# Side-chain changes in a minibinder against Zooshikella PhnA

The target is the PhnA protein from Zooshikella, or possibly one domain of it. Its binding site combines helical surface with neighbouring loops and presents both aromatic and polar side chains.

Target sequence: MAKGFQRDVLRKQQLENFTRELVRRYSAQCELCGARKTKLTVFEVPPVSTEINIEHCILLCETCLQQISHPKLRNIDHWRCLATAVWSEHLAAQVMAVMLTRYFAKEYDWAANLEDTLYLSPEADQWLSEIESFV

Starting minibinder, 68 residues: GESRKELLIELDALLARLANFQKQFERVIERSKENGNKRSLTEKQLESYIEVYEAFSKKIDELLKELS

The predicted pose of the binder on its target:
């Protein structure tokens, strides 16, 4: 086994340990679309650092996870949830929602208009500047 | 039952998001007055804020229908 493969397995196990704490903080639901009663996976909001940090992690349903990971599968109707998700109290979730909003704003007026409503904290602005090319 | 509890949790989270949106709007108004600058919303920005309220209203209405 390559050294990188073992580290990936360990990292996933460590992230899974965050699930209970994230549920306690932000409820047992997808932090973008609000889906309940479904598998939730801990997702690291970019940029992904060498050290894991629960403050950079959110819970996502399979639909959101698949569409984030596979741009060609992104269904614009699904992402109308961004109109409410960008107002999340969870900084990492807010950052991810805004990142996606900026991606869709290139083609969709509703997302561009949503982006224009945002007045982000210095922390969110700093985070977003570090991930310009991810989406 | 459990379904109702889960809907109330979703509603609570949605209302918290709405509160964050409202706080941003209040801060924009306050900064305009504090600085003496007229940083009023453009007509397009105001329309965008209305669209956000409508998105929240639609989701809240859907949840309330399921709870009734």
């Amino acid at each position: 086994m390559a050294k990188g493969f073992q580290r990936d397995v360990l990292r996933k196990q460590q992230l899974e340990n965050f699930t209970r704490e994230l549920v306690r903080r932000y409820s047992a639901q997808c932090e973008l679309c609000g889906a309940r009663k479904t598998k939730l996976t801990v997702f690291e909001v970019p940029p992904v650092s060498t050290e894991i940090n629960i403050e950079h992690c959110i819970l996502l349903c399979e639909t959101c996870l698949q569409q984030i990971s596979h741009p060609k599968l992104r269904n614009i109707d699904h992402w109308r949830c961004l109109a409410t998700a960008v107002w999340s109290e969870h900084l990492a979730a807010q950052v991810m929602a805004v990142m996606l909003t900026r991606y869709f704003a290139k083609e969709y007026d509703w997302a561009a208009n949503l982006e224009d409503t945002l007045y982000l904290s210095p922390e969110a602005d700093q985070w977003l500047s570090e991930i310009e090319s991810f989406v | 039952g459990e379904s109702r509890k889960e809907l109330l949790i979703e509603l609570d989270a949605l209302l918290a998001r709405l509160a964050n949106f409202q706080k941003q709007f209040e801060r924009v108004i306050e900064r305009s007055k504090e600085n003496g600058n007229k940083r009023s919303l453009t007509e397009k920005q105001l329309e965008s804020y209305i669209e956000v309220y409508e998105a929240f209203s639609k989701k809240i209405d859907e949840l309330l229908k399921e709870l009734s």

The binder meets the site with two helices. Helix 1 runs from the target loop bearing Glu31 and Arg36, past target Thr84 and Trp87, to target Tyr119. Helix 2 lies against target Thr84, Trp87, Asn113 and Thr117.

All structures and effects on binding described here come from computation, not from measurement. Each mutant is made from the best design so far and compared with it, and its changes are carried forward only where stated.

## N20Y and A55L

Binder Asn20, on helix 1, hydrogen-bonds to the backbone of target Trp87, while Ala55, on helix 2, only grazes target Ala83 and Thr84. Enlarging both is expected to reduce affinity. The mutant cannot be placed reliably on the target. A lost hydrogen bond or crowding could be responsible, but the two changes cannot be separated.

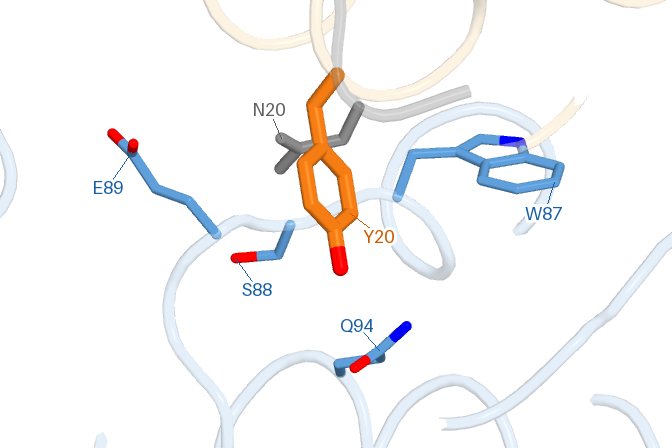
N20Y is shown near target Trp87, Ser88, Glu89 and Gln94, with the old side chain gray, the new one orange and target residues blue. Here and below, any dashes link polar atoms that lie close in one sampled model; the text counts only contacts that most of the models share.

## L14A and V52L

This mutant shortens binder Leu14, which rests against target Thr84, and enlarges binder Val52, which rests against target Trp87. A large reduction in affinity is expected, and no dependable binding arrangement emerges. Alanine may leave a gap beside helix 1, while leucine may overfill the space beside helix 2.

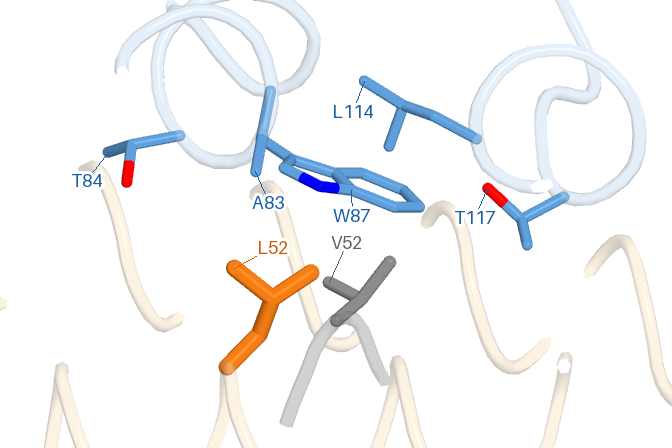
V52L is shown with target Ala83, Thr84, Trp87, Leu114 and Thr117.

## R17N and Q24K

On helix 1, Arg17 hydrogen-bonds to the backbone of target Glu31 and lies against target Trp87 and Ser88. Binder Gln24 contacts target Trp87, Leu118 and Tyr119 and hydrogen-bonds to the target backbone at Thr117 and Tyr119. Changing both is expected to reduce affinity. The new contacts are uncertain, but asparagine lacks arginine's reach, and lysine cannot both donate and accept hydrogen bonds as glutamine does.

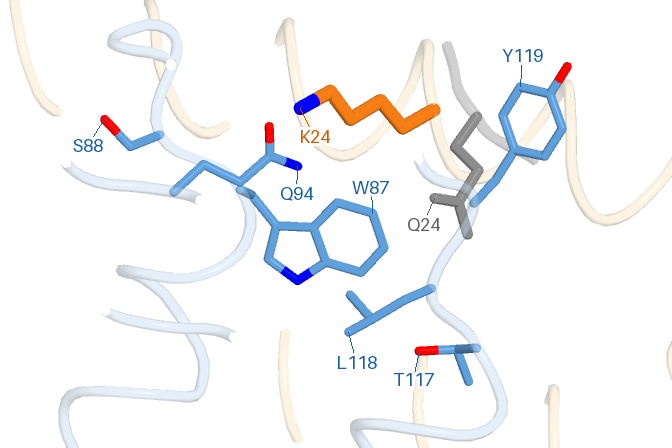
Q24K is shown with target Trp87, Ser88, Gln94, Thr117, Leu118 and Tyr119.

## F21M and Q45N

Phe21, on helix 1, sits against target Trp87, whereas Gln45, on helix 2, has no consistent target partner. Together these changes are expected to reduce affinity sharply, and they leave the binder's position unresolved. Flexible methionine may be a poor substitute for a flat ring beside tryptophan, although Q45N could also contribute.

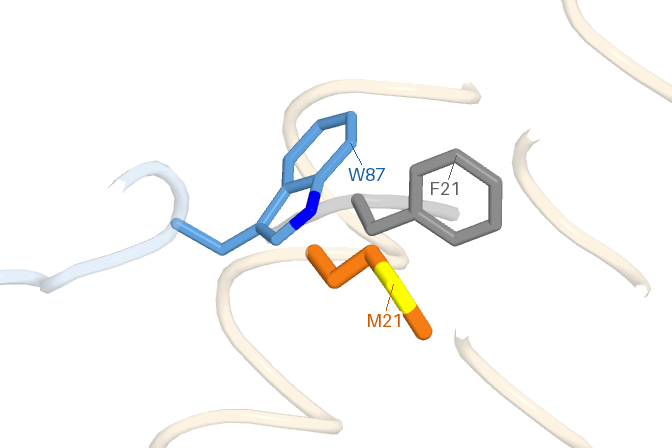
F21M is shown beside target Trp87.

## Q45T

Here binder Gln45, which makes no lasting contact with the target, becomes the smaller threonine. The change is expected to enhance affinity, and this mutant becomes the best design so far. Thr45 also lacks a steady partner, but binder Val28 now packs against target Tyr119. The benefit may therefore be indirect, perhaps through a small shift in how the helices sit.

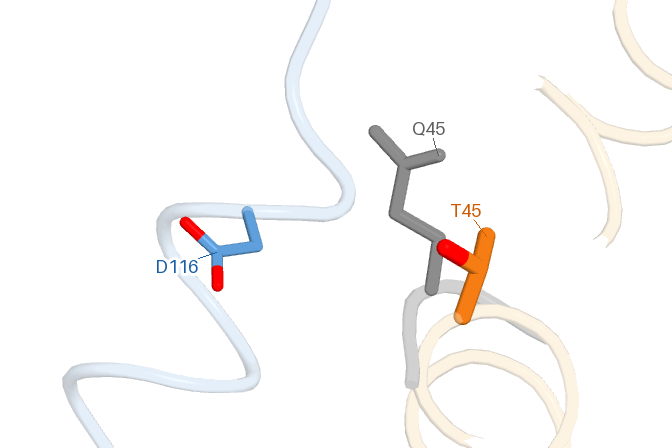
Q45T is shown near target Asp116.

## E6L

Glu6, near the start of helix 1, lies against target Lys37. Leucine here is expected to leave affinity about the same, and the change is not kept. Leu6 contacts the same lysine, which suggests that this contact does not depend on a negative charge.

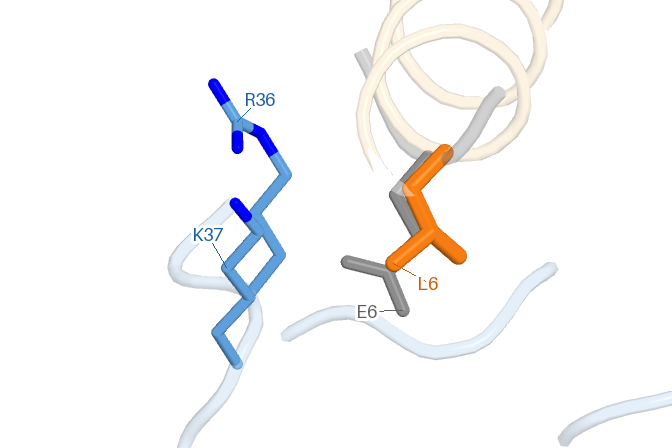
E6L is shown with target Arg36 and Lys37.

## D12R

This change reverses the charge of Asp12, a helix 1 residue with no stable target contact. It is expected to reduce affinity greatly, and the complex cannot be modelled with confidence. Direct contacts do not explain the result. Repulsion from the target loop carrying Arg36 and Lys37 is one possibility.

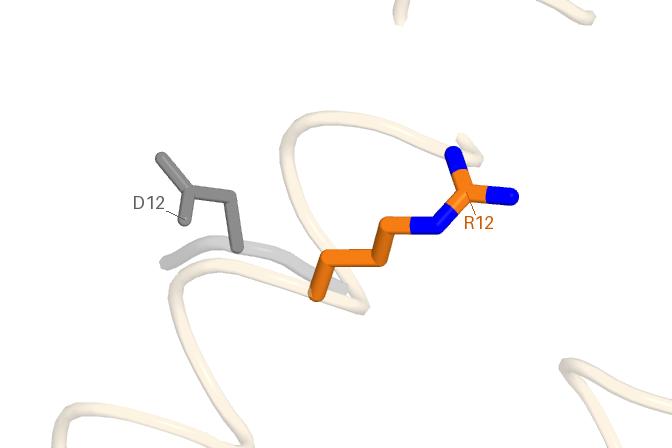
D12R is laid onto the earlier design's pose, with no target residue close enough to draw.

## A13I and S48N

Ala13, on helix 1, just brushes target Gln29, and Ser48, on helix 2, contacts target Asn113. Enhanced affinity is expected from this pair, and both changes join Q45T in the best design so far.

Asn48 keeps the contact with target Asn113 and adds a hydrogen bond to target Asp116, while binder Lys44 gains one to Asn113. Ile13 only skims target Tyr26, Ser27 and Gln29. The added polar bonds offer a plausible explanation, though neither change is tested alone.

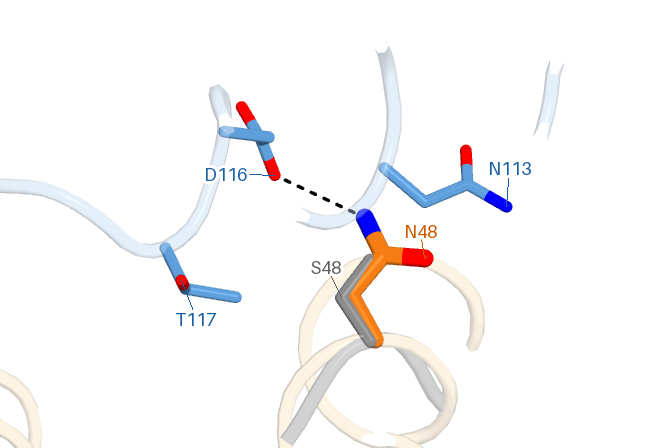
S48N is shown with target Asn113, Asp116 and Thr117.

## E10D and F21Y

On helix 1, Glu10 lies along target Arg36 and forms a salt bridge with it, while Phe21 meets target Trp87. Both changes are chemically conservative, yet the mutant is expected to reduce affinity substantially. No reliable complex is obtained. Aspartate may be too short for the salt bridge, or tyrosine's hydroxyl may fit poorly beside the tryptophan.

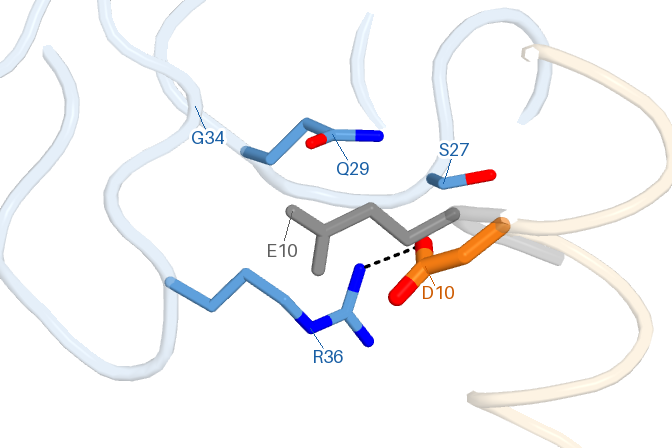
E10D is shown with target Ser27, Gln29, Gly34 and Arg36.

## N20L and F56I

Binder Asn20 bonds to the backbone of target Trp87, and Phe56, on helix 2, covers target Thr84 and Trp87. Replacing both with branched aliphatic residues is expected to reduce affinity markedly. The binding geometry becomes uncertain. Leucine's side chain cannot hydrogen-bond and isoleucine offers less surface than phenylalanine, so either loss could matter.

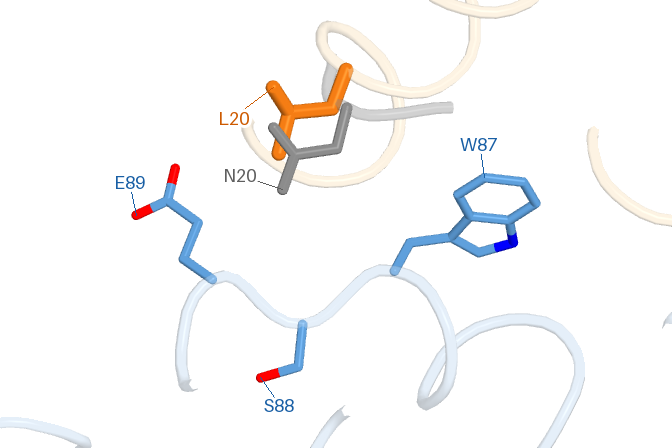
N20L is laid onto the earlier design's pose beside target Trp87, Ser88 and Glu89.

## E43P and Y49F

Both changes lie on helix 2, where Glu43 has no regular target partner and Tyr49 leans on target Thr117. Little change in affinity is expected, so neither is retained. Pro43 likewise finds no partner, Phe49 preserves the packing, and binder Gln24 loses its bond to the backbone of target Tyr119. The ring at position 49 may matter more than its hydroxyl in this design.

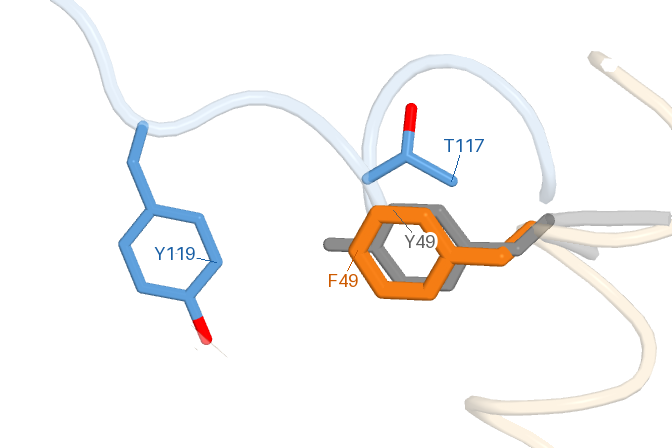
Y49F is shown with target Thr117 and Tyr119.

## F21T and E51N

Binder Phe21 adjoins target Trp87, while Glu51, on helix 2, makes only glancing contact with target Asn113. The changes are expected to reduce affinity strongly and yield no trustworthy placement. All the mutants that replace Phe21 fare similarly, suggesting that phenylalanine suits this spot, although each also carries a second change.

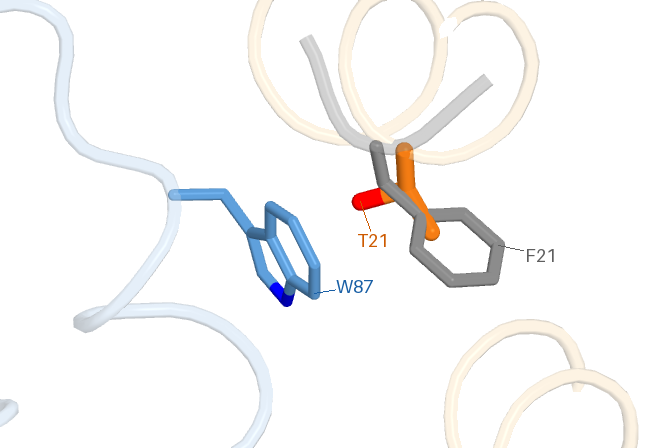
F21T is laid onto the earlier design's pose beside target Trp87.

## E6L and I9D

In the best design so far, Glu6 has no persistent target contact, and Ile9, one turn along helix 1, scarcely reaches target Ser27. This pair is expected to enhance affinity, and both changes are carried forward.

Asp9 packs against target Ser27 and hydrogen-bonds to it, while Leu6 lightly touches target Ser27, Ala28, Arg36 and Lys37. Binder Glu10 shifts its packing from target Arg36 to Gln29 but keeps its salt bridge. Because E6L alone is neutral in an earlier design, the pairing of carboxylate and serine hydroxyl is the likelier source of the gain, though the changes may cooperate.

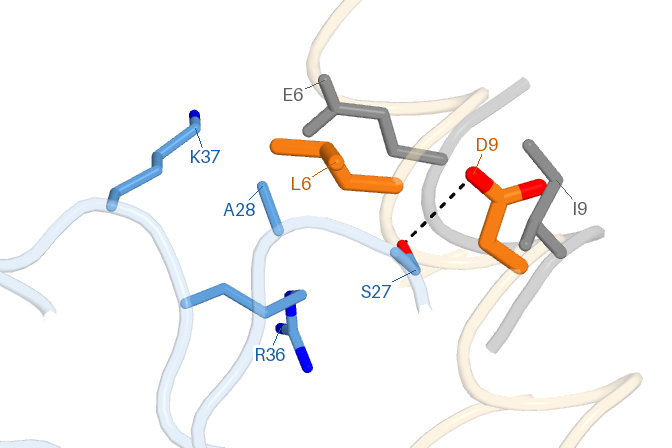
E6L and I9D are shown with target Ser27, Ala28, Arg36 and Lys37.

## R17Q and Q24S

This mutant shortens two binder residues that flank target Trp87 and bond to the target backbone: Arg17 at Glu31, and Gln24 at Thr117 and Tyr119. Reduced affinity is expected.

Gln17 still touches Trp87 but loses target Glu31 and Ser88. Ser24 keeps Trp87 and both backbone bonds, but no longer packs against target Leu118 or Tyr119. Binder Leu7, Asp9 and Glu10 also lose contacts, suggesting a looser hold on the Arg36 loop. New contacts from binder Arg31 to target Tyr119 and binder Lys59 to target Thr84 apparently do not compensate.

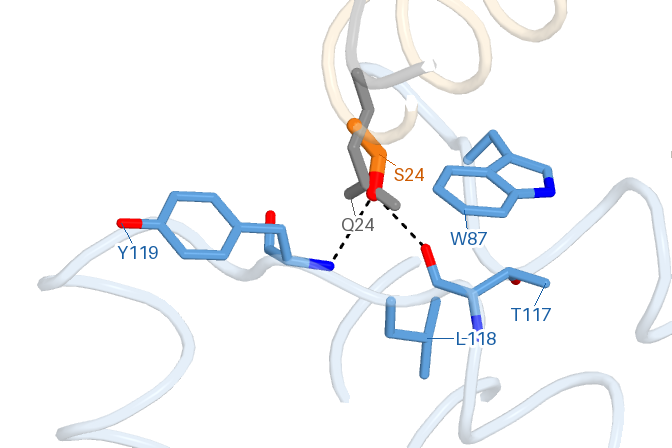
Q24S is shown with target Trp87, Thr117, Leu118 and Tyr119.

## R17T

Binder Arg17, which spans target Glu31, Trp87 and Ser88, is now changed alone. Threonine is expected to reduce affinity greatly. It retains packing against Trp87 and Ser88 but loses the Glu31 backbone bond, as glutamine does, so arginine's long reach as a hydrogen-bond donor probably matters.

Binder Ser3 and Asp9 also lose bonds to target Lys37 and Ser27, and binder Leu14 leaves target Thr84. Extra packing by binder Glu10 and Ile13 does not appear to offset these losses.

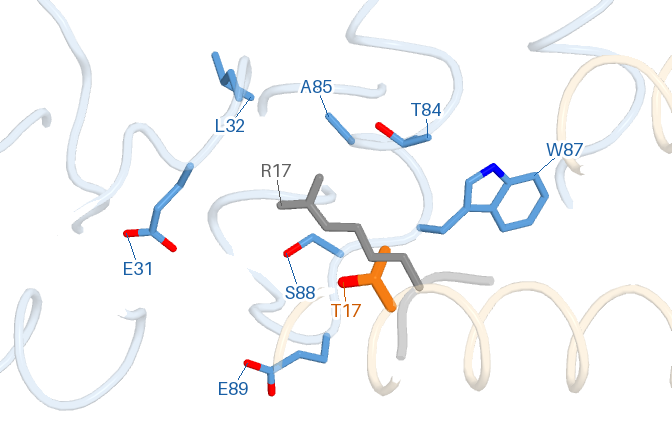
R17T is shown with target Glu31, Leu32, Thr84, Ala85, Trp87, Ser88 and Glu89.

## V28A and V52L

Val28, on helix 1, contacts target Tyr119, and Val52, on helix 2, contacts target Trp87. Shrinking the first and enlarging the second is expected to reduce affinity considerably. Ala28 hardly reaches Tyr119. Leu52 touches target Ala83, Trp87, Leu114 and Thr117, and binder Thr45 gains a bond to target Asp116, while binder Glu10 leaves target Gln29. Leucine's wider contact may reflect crowding, and the loss at Tyr119 may add to the cost.

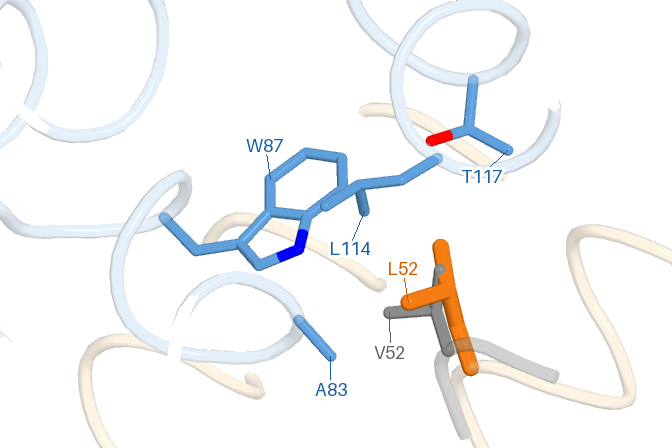
V52L is shown among target Ala83, Trp87, Leu114 and Thr117.

## L14A and Q24S

Binder Leu14 lies against target Thr84, and binder Gln24 engages target Trp87 and the stretch from Thr117 to Tyr119. Trimming both is expected to reduce affinity. Ala14 has no steady partner, Ser24 keeps only the Trp87 contact and the Thr117 backbone bond, and binder Glu10 again leaves target Gln29. Although binder Leu6 gains contact with target Lys37, the smaller side chains probably leave the interface underfilled.

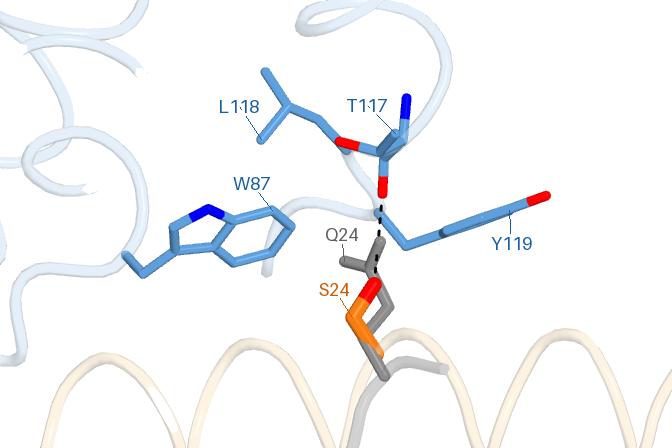
Q24S is shown beside target Trp87, Thr117, Leu118 and Tyr119.

## L6E and V52L

Binder Leu6, which grazes target Ser27, Ala28, Arg36 and Lys37, reverts to glutamate, and binder Val52, next to target Trp87, becomes leucine. The expected result is a large reduction in affinity.

Glu6 makes no lasting contact, and Leu52 meets target Ala83, Leu114 and Thr117 instead of Trp87. Binder Asp9, Asn48 and Tyr49 lose their hydrogen bonds to target Ser27, Asp116 and Thr117, respectively. Every mutant containing V52L fares poorly, consistent with excess bulk displacing the binder, although that change is never isolated.

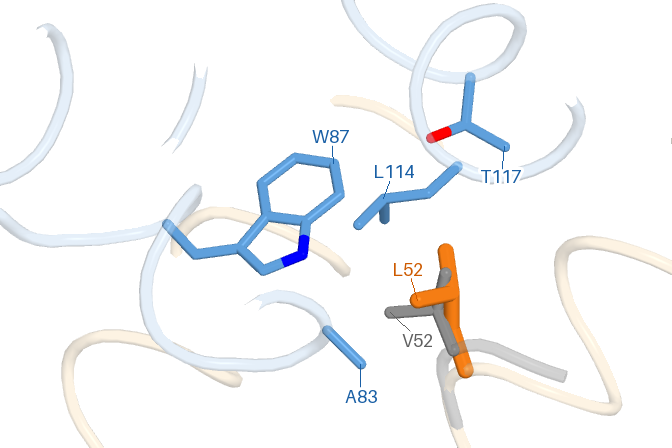
V52L is shown near target Ala83, Trp87, Leu114 and Thr117.

## The final design: E6L, I9D, A13I, Q45T and S48N

The best design overall carries these five changes, which together are expected to enhance affinity greatly over the start. Its interface is predicted with confidence.

Final sequence: GESRKLLLDELDILLARLANFQKQFERVIERSKENGNKRSLTEKTLENYIEVYEAFSKKIDELLKELS

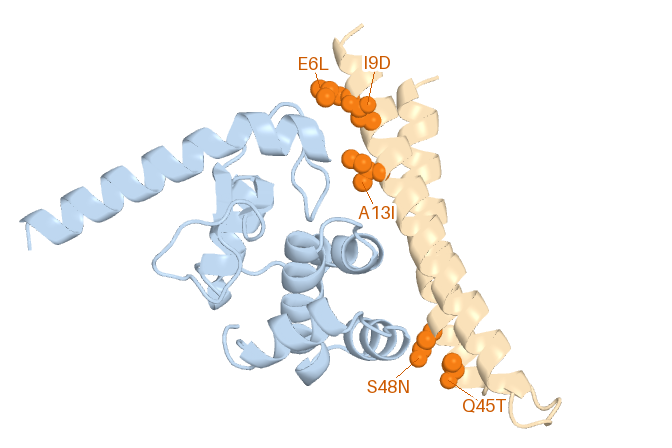
The final complex is shown with the target pale blue, the binder pale orange and side chains that differ from the start as orange spheres.

## What the target wants from a binder

The predictions favor a closely fitted hydrophobic patch around target Trp87 and Thr84, built from aromatic binder Phe21 and Phe56, aliphatic Leu14 and compact Val52. Binder Val28 and a ring at position 49 extend this packing to target Tyr119 and Thr117. Alongside it, they favor polar side chains that reach the target backbone: binder Arg17 to Glu31, Asn20 to Trp87, and Gln24 to Thr117 and Tyr119.

The predicted gains come from changes at the edges of this patch. The favored design pairs the acidic binder residues Asp9 and Glu10 with target Ser27 and Arg36, pairs the binder's hydrogen-bond donors Lys44 and Asn48 with target Asn113 and Asp116, and has threonine at position 45.

The clearest changes to avoid, each tested alone, are R17T and D12R. Paired changes also argue, less directly, against replacing binder Phe21 or Asn20, enlarging Val52, or shortening Leu14 and Gln24.